# Designing a minibinder for a Pelagomonadales protein kinase

The target was a non-specific serine/threonine protein kinase from Pelagomonadales, possibly a single domain of it.

Target sequence: MASLVAAPSPSPDEPSPVQPGWELLSQGAEARVYGCTVFGLPAVAKHRFRKTYRHPEIDSKLRKERTLAEARCLAKCAELGIRAPAVLVADTARHALYLERVAGLTGKAYVDEHRWKRPARVADMLRRFGEAVAVLHDAGLTHGDLTTSNVICEAAADGGLESLALIDFGLGSLSSTPEDKAVDLYVLERALISTHRDADEMWDAVRDAYREKSADPAPTLTRLDAVRARGRKRECFG

Starting binder sequence: MSEEFKKIFKKLEKKYEEISGEEDIELINEINKVLKDNPDLSEEERRALFILQGKALYRFLEFLEKQ

Co-folded model of the target and the binder:
């Protein structure tokens, strides 16, 4: 069993943590995510693979730092009662983070399934999403990649929503200014626009829930206006 | 929650209160063993273990950052 934290391991041919039978679930620029089993529980292994264009020691240090930063964010969520995957094992030597596998529809899939026949379920999910982000921000934590694909809707017995889990804190941060929080919300707004037809109504629902739930929403929401203005400037004038 | 679980959980909570940073990895491993050995835990019981584990992990990671 790999320890939660291990001593720096050497490169360039570091051992892969990947085991036979792991199912590749997704792959991004920095990491591959696999379905696996840990302690007899369904789990996810997030492996930050080597970047050959970097010096091996610098690459290993950066990957270790990102792995620990993600673990710290997830551990903080657990401490605060914010629903997110539990960290089962953090193997910094092999750059693998083993997480609870949260069962359920992504928020995107949940919207697609319910928007026509059960719009109140979508409204409830969006309200809870905004509330979760508010709780996150009040604790000084930002997610960095808020999208409806990065929430998991855990189903209640009646098919409604038991809970909403935030996943993929790979860009998360524990030291958040109003600017950082505003960027977090801007990312979500832009993700809604790119993903969903009813994005304006969905954003309004999330923003209103955020405003109501947050202990001090005004600095963040005011800053969001400035963040939007910089986004438009880049698109129009460079 | 079952009475058997409550006894186990109280012992784990007491251990959390008695140890500090470096030793938190041992508590995390003990919690993982309880999870492995008790696949029939309710969602409420499992959640309680995950929360305690998260507290220990956060404290452990803060300890490591100071090194």
């Amino acid at each position: 069993m790999a320890s939660l934290v291990a001593a720096p391991s050497p490169s360039p041919d570091e051992p892969s943590p990947v085991q036979p039978g792991w199912e590749l679930l997704s792959q991004g620029a920095e990491a591959r995510v696999y379905g696996c089993t840990v302690f007899g529980l369904p789990a996810v292994a997030k492996h930050r693979f080597r970047k050959t264009y970097r010096h091996p020691e610098i690459d290993s240090k950066l990957r270790k730092e990102r792995t620990l930063a993600e673990a710290r964010c997830l551990a903080k969520c657990a401490e605060l009662g914010i629903r997110a995957p539990a960290v089962l094992v953090a193997d910094t030597a092999r750059h693998a983070l083993y997480l609870e596998r949260v069962a359920g529809l992504t928020g995107k899939a949940y919207v697609d399934e319910h928007r026509w026949k059960r719009p109140a379920r979508v409204a409830d999910m969006l309200r809870r999403f905004g509330e979760a982000v508010a709780v996150l921000h009040d604790a000084g934590l930002t997610h960095g990649d808020l999208t409806t694909s990065n929430v998991i809707c855990e189903a209640a017995a009646d098919g409604g929503l038991e809970s909403l889990a935030l996943i993929d804190f790979g860009l998360g941060s524990l030291s958040s200014t109003p600017e950082d929080k505003a960027v977090d919300l801007y990312v979500l707004e832009r993700a809604l626009i790119s993903t969903h037809r009813d994005a304006d109504e969905m954003w309004d629902a999330v923003r209103d829930a955020y405003r109501e739930k947050s202990a001090d929403p005004a600095p963040t929401l005011t800053r969001l206006d400035a963040v939007r203005a910089r986004g438009r400037k880049r698109e129009c004038f460079g | 929650m079952s009475e058997e679980f409550k006894k186990i959980f109280k012992k784990l909570e007491k251990k959390y209160e008695e140890i500090s940073g470096e030793e938190d990895i041992e508590l995390i491993n003990e919690i993982n063993k309880v999870l492995k050995d008790n696949p029939d835990l309710s969602e409420e019981e499992r959640r309680a273990l995950f929360i305690l584990q998260g507290k220990a992990l956060y404290r452990f990671l803060e300890f490591l950052e100071k090194q």

All structures here were predicted, and every outcome rests on a computed assessment of their interfaces, not on a measurement.

## Helix 3 and the target's Ala86 and Arg72

Trial 1 made four mutations in the starting binder, the initial reference: Ile28→Met and Asn32→Ser in helix 2, and Phe50→Tyr and Ile51→Leu in helix 3. Asn32 had rested against the target's Phe39, and Phe50 against its Ala86, Leu88 and Glu100. Ile51 had grazed Ala78, while Ile28 had no consistent contact. The variant scored far below the reference and could not be placed reliably on the target. Tyrosine's hydroxyl may have suited the partly nonpolar site poorly, but no single mutation could be blamed.

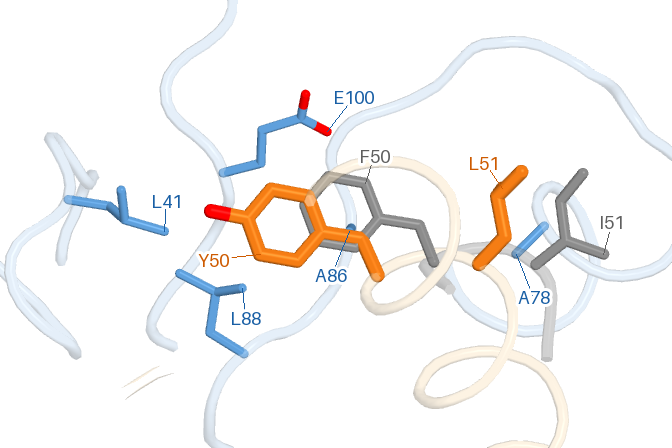
Phe50→Tyr and Ile51→Leu near the target's Leu41, Ala78, Ala86, Leu88 and Glu100, with old side chains in gray, new ones in orange and target residues in blue. Here and below, any dashes link polar atoms that lie close in one sampled model; some don't hold up in repeat predictions, and the text doesn't count them.

Trial 2 tested Glu65→Asp near the end of helix 3, where the glutamate formed a salt bridge with the target's Arg72. Predicted binding was essentially unchanged, and the mutation was not kept. Aspartate made the same bridge, so a shorter acid apparently served equally well.

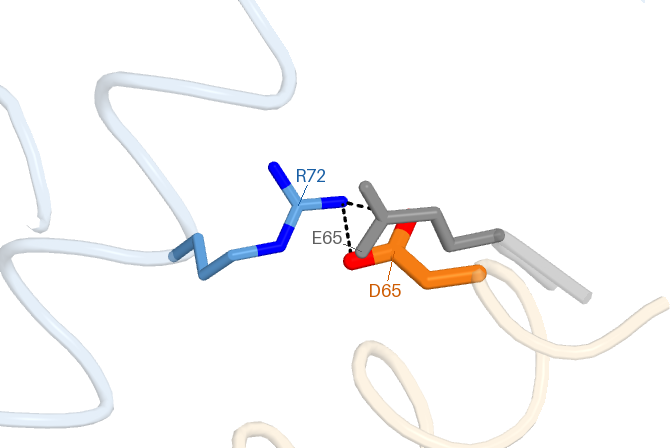
Glu65→Asp beside the target's Arg72.

Trial 3 paired Glu65→Asp, at that same salt bridge, with Phe50→Leu, replacing the ring that lay against the target's Ala86, Leu88 and Glu100. The pair was predicted to improve binding and became the reference. Leu50 retained only Ala86, Asp65 just brushed Arg72, and the binder's Arg47 stopped leaning on the target's Arg83. However, the binder's Gln53 gained a hydrogen bond to the backbone of Val87, and its Tyr58 reached Glu79. Since Asp65 alone had been neutral, leucine was the likely source of the gain, perhaps because its smaller side chain let the helix settle differently.

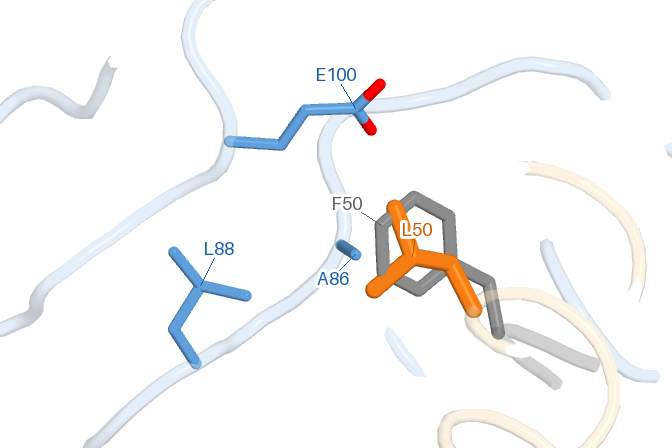
Phe50→Leu with the target's Ala86, Leu88 and Glu100.

## Helix 2 and the target's Phe39 loop

Trial 4 introduced Lys36→Leu in helix 2, where the lysine lay against Phe39 in a target loop. This was predicted to impair binding severely, and no dependable binding mode emerged. Leucine might seem a natural partner for an aromatic ring, but its branched side chain may have fitted less easily than the slender, flexible lysine.

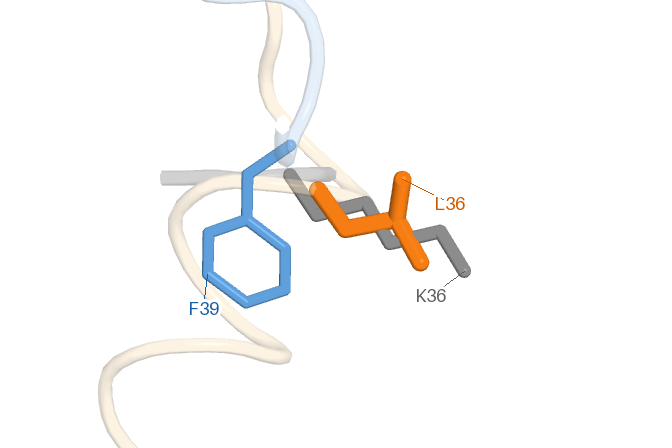
Lys36→Leu next to the target's Phe39.

In trial 5, Asn32→Arg and Lys36→Glu replaced two binder residues that both touched the target's Phe39. The result fell far below the reference. Both new side chains still met Phe39, and Arg32 added a hydrogen bond to the backbone of Leu88, but the binder's Tyr58 lost contact with Arg72. A gain at one end of the interface may have disturbed the other, though the contacts did not account for so large a drop.

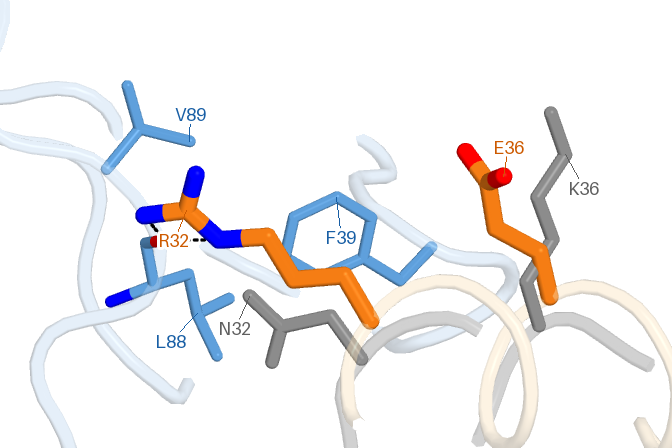
Asn32→Arg and Lys36→Glu with the target's Phe39, Leu88 and Val89.

Trial 6 exchanged the same lysine beside the target's Phe39 through Lys36→Phe. Predicted binding was greatly impaired, and the binder's position became uncertain. Together with the leucine result, this suggested that the site had little room for a bulky hydrophobic group, even one capable of ring stacking.

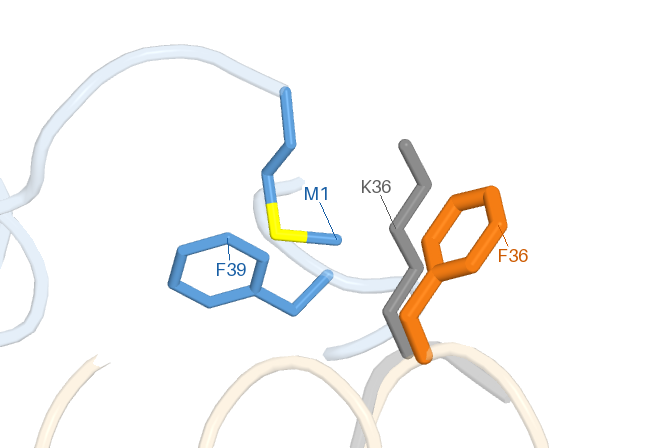
Lys36→Phe near the target's Met1 and Phe39.

## Helix 3 along the target's Ala75 helix

Trial 7 combined Asn32→Ala, Leu35→Ala, Tyr58→Leu and Glu62→Arg. Asn32 had touched the target's Phe39, as had Leu35 more lightly. Tyr58 had covered Arg72, Ala75, Lys76 and Glu79, and Glu62 had formed a salt bridge with Arg72. The combination scored far below the reference, without a trustworthy arrangement of the complex. Shrinking side chains on both helices while placing a positive charge near Arg72 offered several plausible causes, which this trial could not separate.

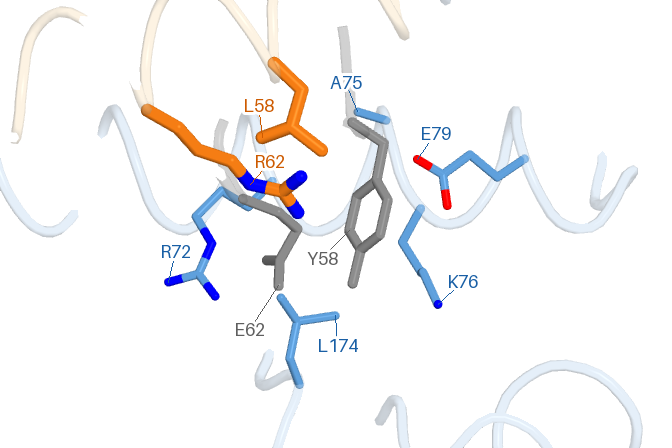
Tyr58→Leu and Glu62→Arg facing the target's Arg72, Ala75, Lys76, Glu79 and Leu174.

Trial 8 made Leu57→Val and Asp65→Ser. The leucine had sat against the target's Ala75 and Val87, while the aspartate had only skimmed Arg72. These mutations were predicted to impair binding sharply and left no convincing docked structure. Valine is shorter than leucine and less favorable in helices, so it may have underfilled this nonpolar patch, although losing the negative charge could also have mattered.

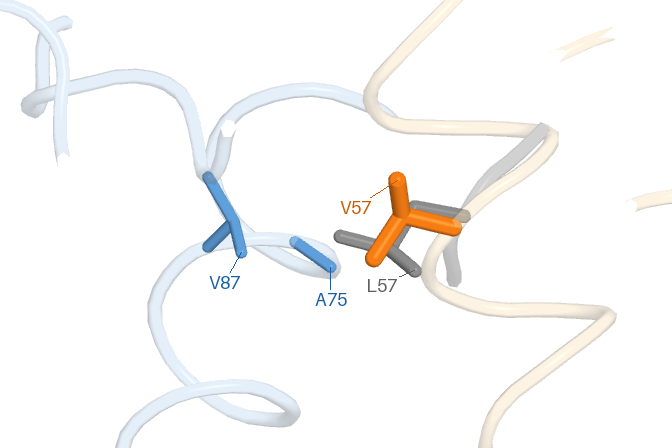
Leu57→Val with the target's Ala75 and Val87.

Trial 9 applied Tyr58→Phe and Leu61→Met. Tyr58 had spanned the target's Arg72, Ala75, Lys76 and Glu79, and Leu61 had touched Ala71 and Arg72. Conservative as the substitutions were, the variant scored far below the reference and had no reliable placement. Removing the hydroxyl among charged residues may have been costly, or the more flexible methionine may have held its site less well.

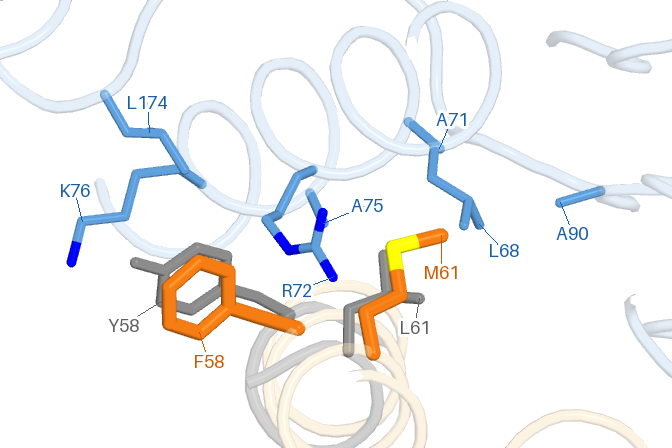
Tyr58→Phe and Leu61→Met with the target's Leu68, Ala71, Arg72, Ala75, Lys76, Ala90 and Leu174.

Trial 10 changed that tyrosine alone, Tyr58→Trp, over the target's Arg72, Ala75, Lys76 and Glu79. The variant scored above the reference and replaced it. Tryptophan kept those partners and extended to Leu174. Elsewhere, the binder's Lys55 drew back from Glu79, its Leu61 left Ala71, and its Glu62 lost the bridge to Arg72. The broader ring probably outweighed these losses by covering more nonpolar surface, including the hydrocarbon stems of charged side chains. Like tyrosine, it also offered a polar group.

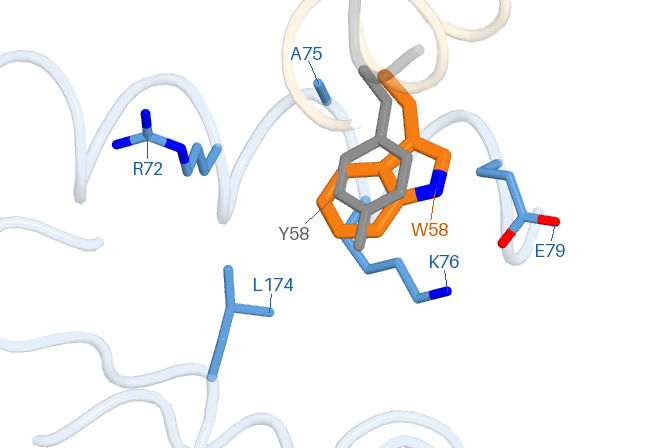
Tyr58→Trp against the target's Arg72, Ala75, Lys76, Glu79 and Leu174.

## The Phe39 and Ala71 sides of the site

Trial 11 comprised Asn32→Met, Leu35→Phe, Lys36→Thr and Arg47→Glu. Asn32 and Lys36 had contacted the target's Phe39, and Leu35 had brushed Phe39 and Leu41. Arg47 had formed a salt bridge with Glu100 while lying near the like-charged Arg83. The set was predicted to impair binding greatly. Met32 kept Phe39 and Phe35 settled against Leu41, but Thr36 made only slight contact with Phe39, as did Glu47 with Arg83. Reversing the charge removed the bridge to Glu100, a plausible cost that was not isolated from the other changes.

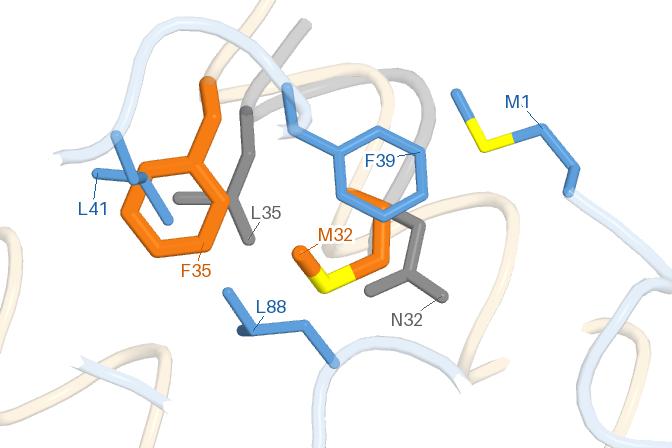
Asn32→Met and Leu35→Phe near the target's Met1, Phe39, Leu41 and Leu88.

Trial 12 brought together Lys36→Ala, Leu61→Phe, Glu62→Lys and Lys66→Ser. Lys36 had touched the target's Phe39 and Leu61 its Arg72, while the other two had no stable partner. Binding was predicted to improve, and all four mutations passed into the new reference. Ala36 still met Phe39, Phe61 spread across Ala71, Arg72 and Ala75, and Lys62 and Ser66 remained unengaged. The binder's Leu50 gained Leu41, while its Trp58 lost Arg72. A ring lying over small alanines, and a compact residue beside Phe39, were both reasonable explanations, but neither was tested alone.

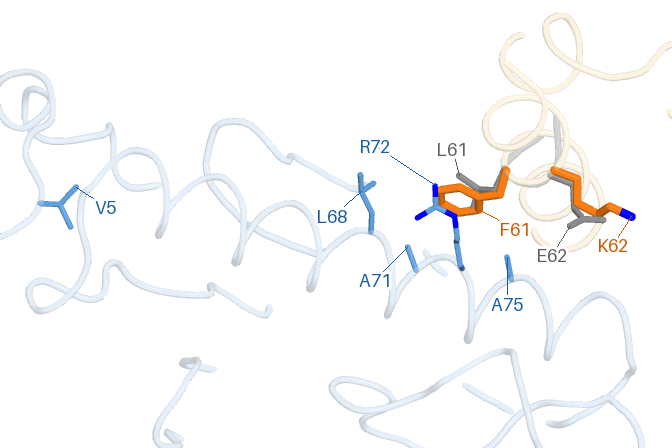
Leu61→Phe and Glu62→Lys with the target's Val5, Leu68, Ala71, Arg72 and Ala75.

Trial 13 altered helix 3 with Ile51→Ala, Lys55→Glu, Leu57→Met and Phe61→Leu. Ile51 had grazed the target's Ala78, and Lys55 its Ala78 and Glu79. Leu57 had contacted Ala75 and Val87, and Phe61 had covered Ala71, Arg72 and Ala75. This design scored far below the reference. Ala51 and Glu55 made no lasting contacts, Met57 lost Val87, and Leu61 lost Ala75. Thinner coverage of the nonpolar patch probably contributed, and Glu55 may also have been repelled by Glu79.

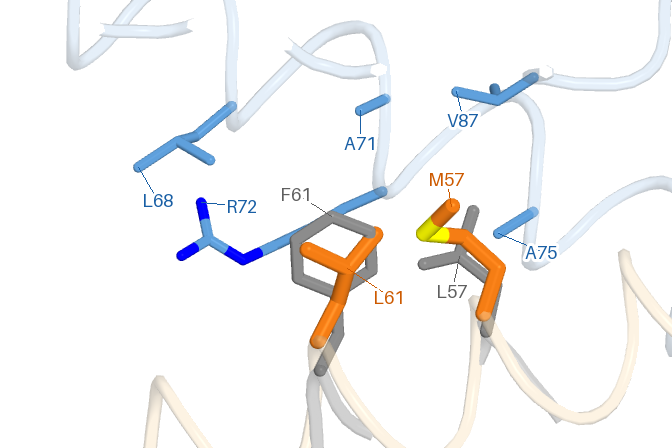
Phe61→Leu and Leu57→Met with the target's Leu68, Ala71, Arg72, Ala75 and Val87.

Trial 14 made Asn32→Gln and Val34→Ala in helix 2. Asn32 had lain against the target's Phe39, whereas Val34 had no regular contact. The pair was predicted to impair binding. Gln32 kept Phe39 and formed a hydrogen bond to the backbone of Leu88, Ala34 stayed clear of the target, and the binder's Leu50 lost Leu41. As in trial 5, the added hydrogen bond came with lost packing elsewhere, perhaps because the longer residue shifted the binder. An effect of Ala34 on the binder's own fold could not be excluded.

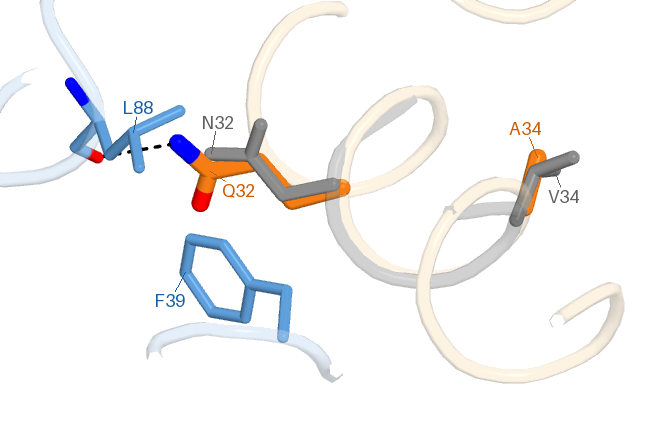
Asn32→Gln and Val34→Ala, shown with the target's Phe39 and Leu88.

## The center and rim of the interface

Trial 15 introduced Asn32→Ser, Arg47→Gly, Leu50→Gln and Asp65→Asn. Asn32 had touched the target's Phe39, and Leu50 its Leu41, Ala86 and Glu100. Arg47, close to Arg83, had bridged to Glu100, and Asp65 had bridged to Arg72. The score dropped far below the reference, and no credible complex was obtained. The mutations removed the charges behind both bridges, put a polar amide in a largely nonpolar site and placed glycine within a helix, any of which could have contributed.

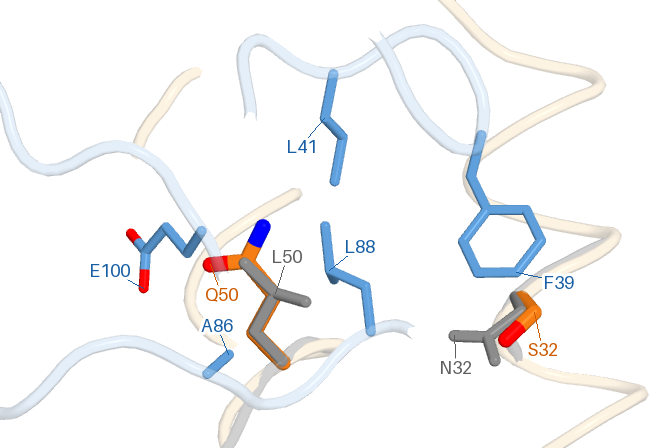
Leu50→Gln and Asn32→Ser, laid onto the earlier design's pose, with the target's Phe39, Leu41, Ala86, Leu88 and Glu100.

Trial 16 tested Glu30→Ala at a helix 2 position with no persistent target contact. The variant scored about level with the reference, which was retained. Alanine was likewise out of contact, consistent with a position that contributed little to the interface.

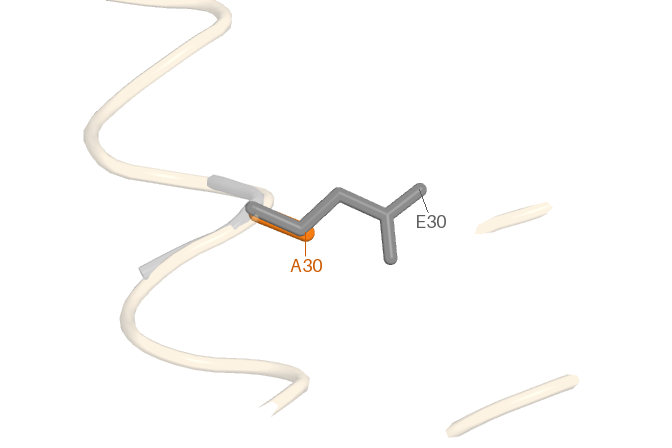
Glu30→Ala, with no target residue close enough to be drawn.

Trial 17 combined Lys15→Glu in helix 1 with Arg47→Glu, Leu50→Phe and Trp58→Arg. Lys15 had no steady partner, and Arg47 had paired with the target's Glu100 near Arg83. Leu50 had touched Leu41, Ala86 and Glu100, and Trp58 had covered Ala75, Lys76, Glu79 and Leu174. A large impairment of binding was predicted, with the binder's placement unresolved. The variant gave up two earlier favorable substitutions and put an acid near Glu100, so the damage may have been cumulative.

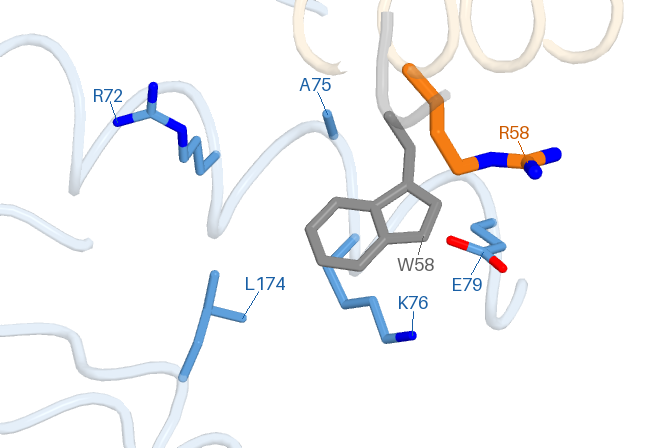
Trp58→Arg facing the target's Arg72, Ala75, Lys76, Glu79 and Leu174.

Trial 18 made Leu35→Arg, Ala36→Val, Gln53→Tyr and Phe61→Trp. Leu35 had rested on the target's Leu41 and Ala36 on Phe39. Gln53 had hydrogen-bonded to the backbone of Val87, and Phe61 had lain over Ala71, Arg72 and Ala75. The variant ranked far below the reference and lacked a well-defined binding mode. Every mutation enlarged a contacting side chain, so crowding was a plausible cause, as was replacing the glutamine that made the backbone bond.

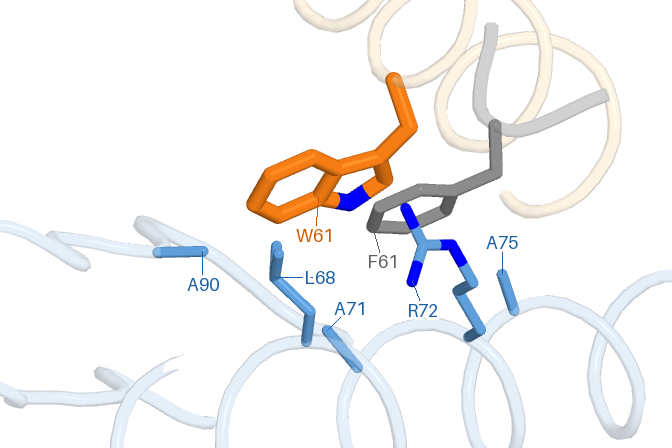
Phe61→Trp with the target's Leu68, Ala71, Arg72, Ala75 and Ala90.

## What the target wants from a binder

The best design came from trial 12 and carried Lys36→Ala, Phe50→Leu, Tyr58→Trp, Leu61→Phe, Glu62→Lys, Glu65→Asp and Lys66→Ser. It scored far above the starting binder, and its interface was predicted with confidence.

Final binder sequence: MSEEFKKIFKKLEKKYEEISGEEDIELINEINKVLADNPDLSEEERRALLILQGKALWRFFKFLDSQ

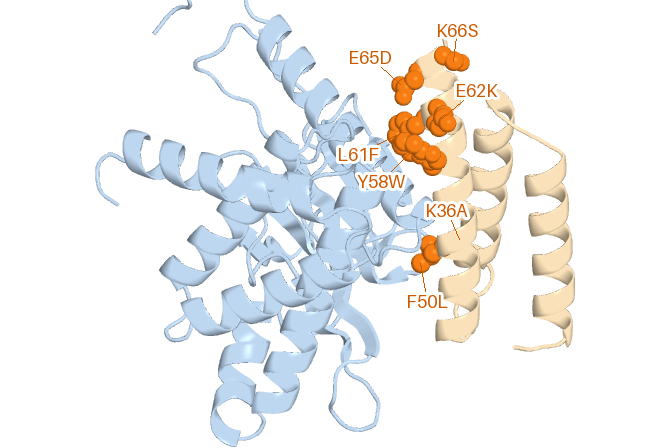
The whole final complex, with the target in pale blue, the binder in pale orange and side chains that differ from the start as orange spheres.

The predictions favored a hydrophobic face on binder helix 3, sized position by position. Tryptophan at 58, reaching from the target's Ala75 to Leu174, had the most direct support, followed by leucine rather than phenylalanine at 50, against Leu41, Ala86 and Glu100. Leucine at 57, over Ala75 and Val87, and phenylalanine at 61, over Ala71, Arg72 and Ala75, completed the face, though their evidence came from combined mutations.

Around this face, the favored design kept a salt bridge from Arg47 to the target's Glu100, a hydrogen bond from Gln53 to the Val87 backbone, and an acid at 65 for Arg72, where glutamate and aspartate scored alike. Its Leu35 and Arg46 lay against Leu41, and its compact Asn32 and Ala36 met Phe39.

The predictions most clearly disfavored bulky hydrophobic residues at binder position 36. With less certainty, they argued against replacing Asn32 or Leu57, removing the positive charge at 47, or trading extensive nonpolar packing for an extra hydrogen bond.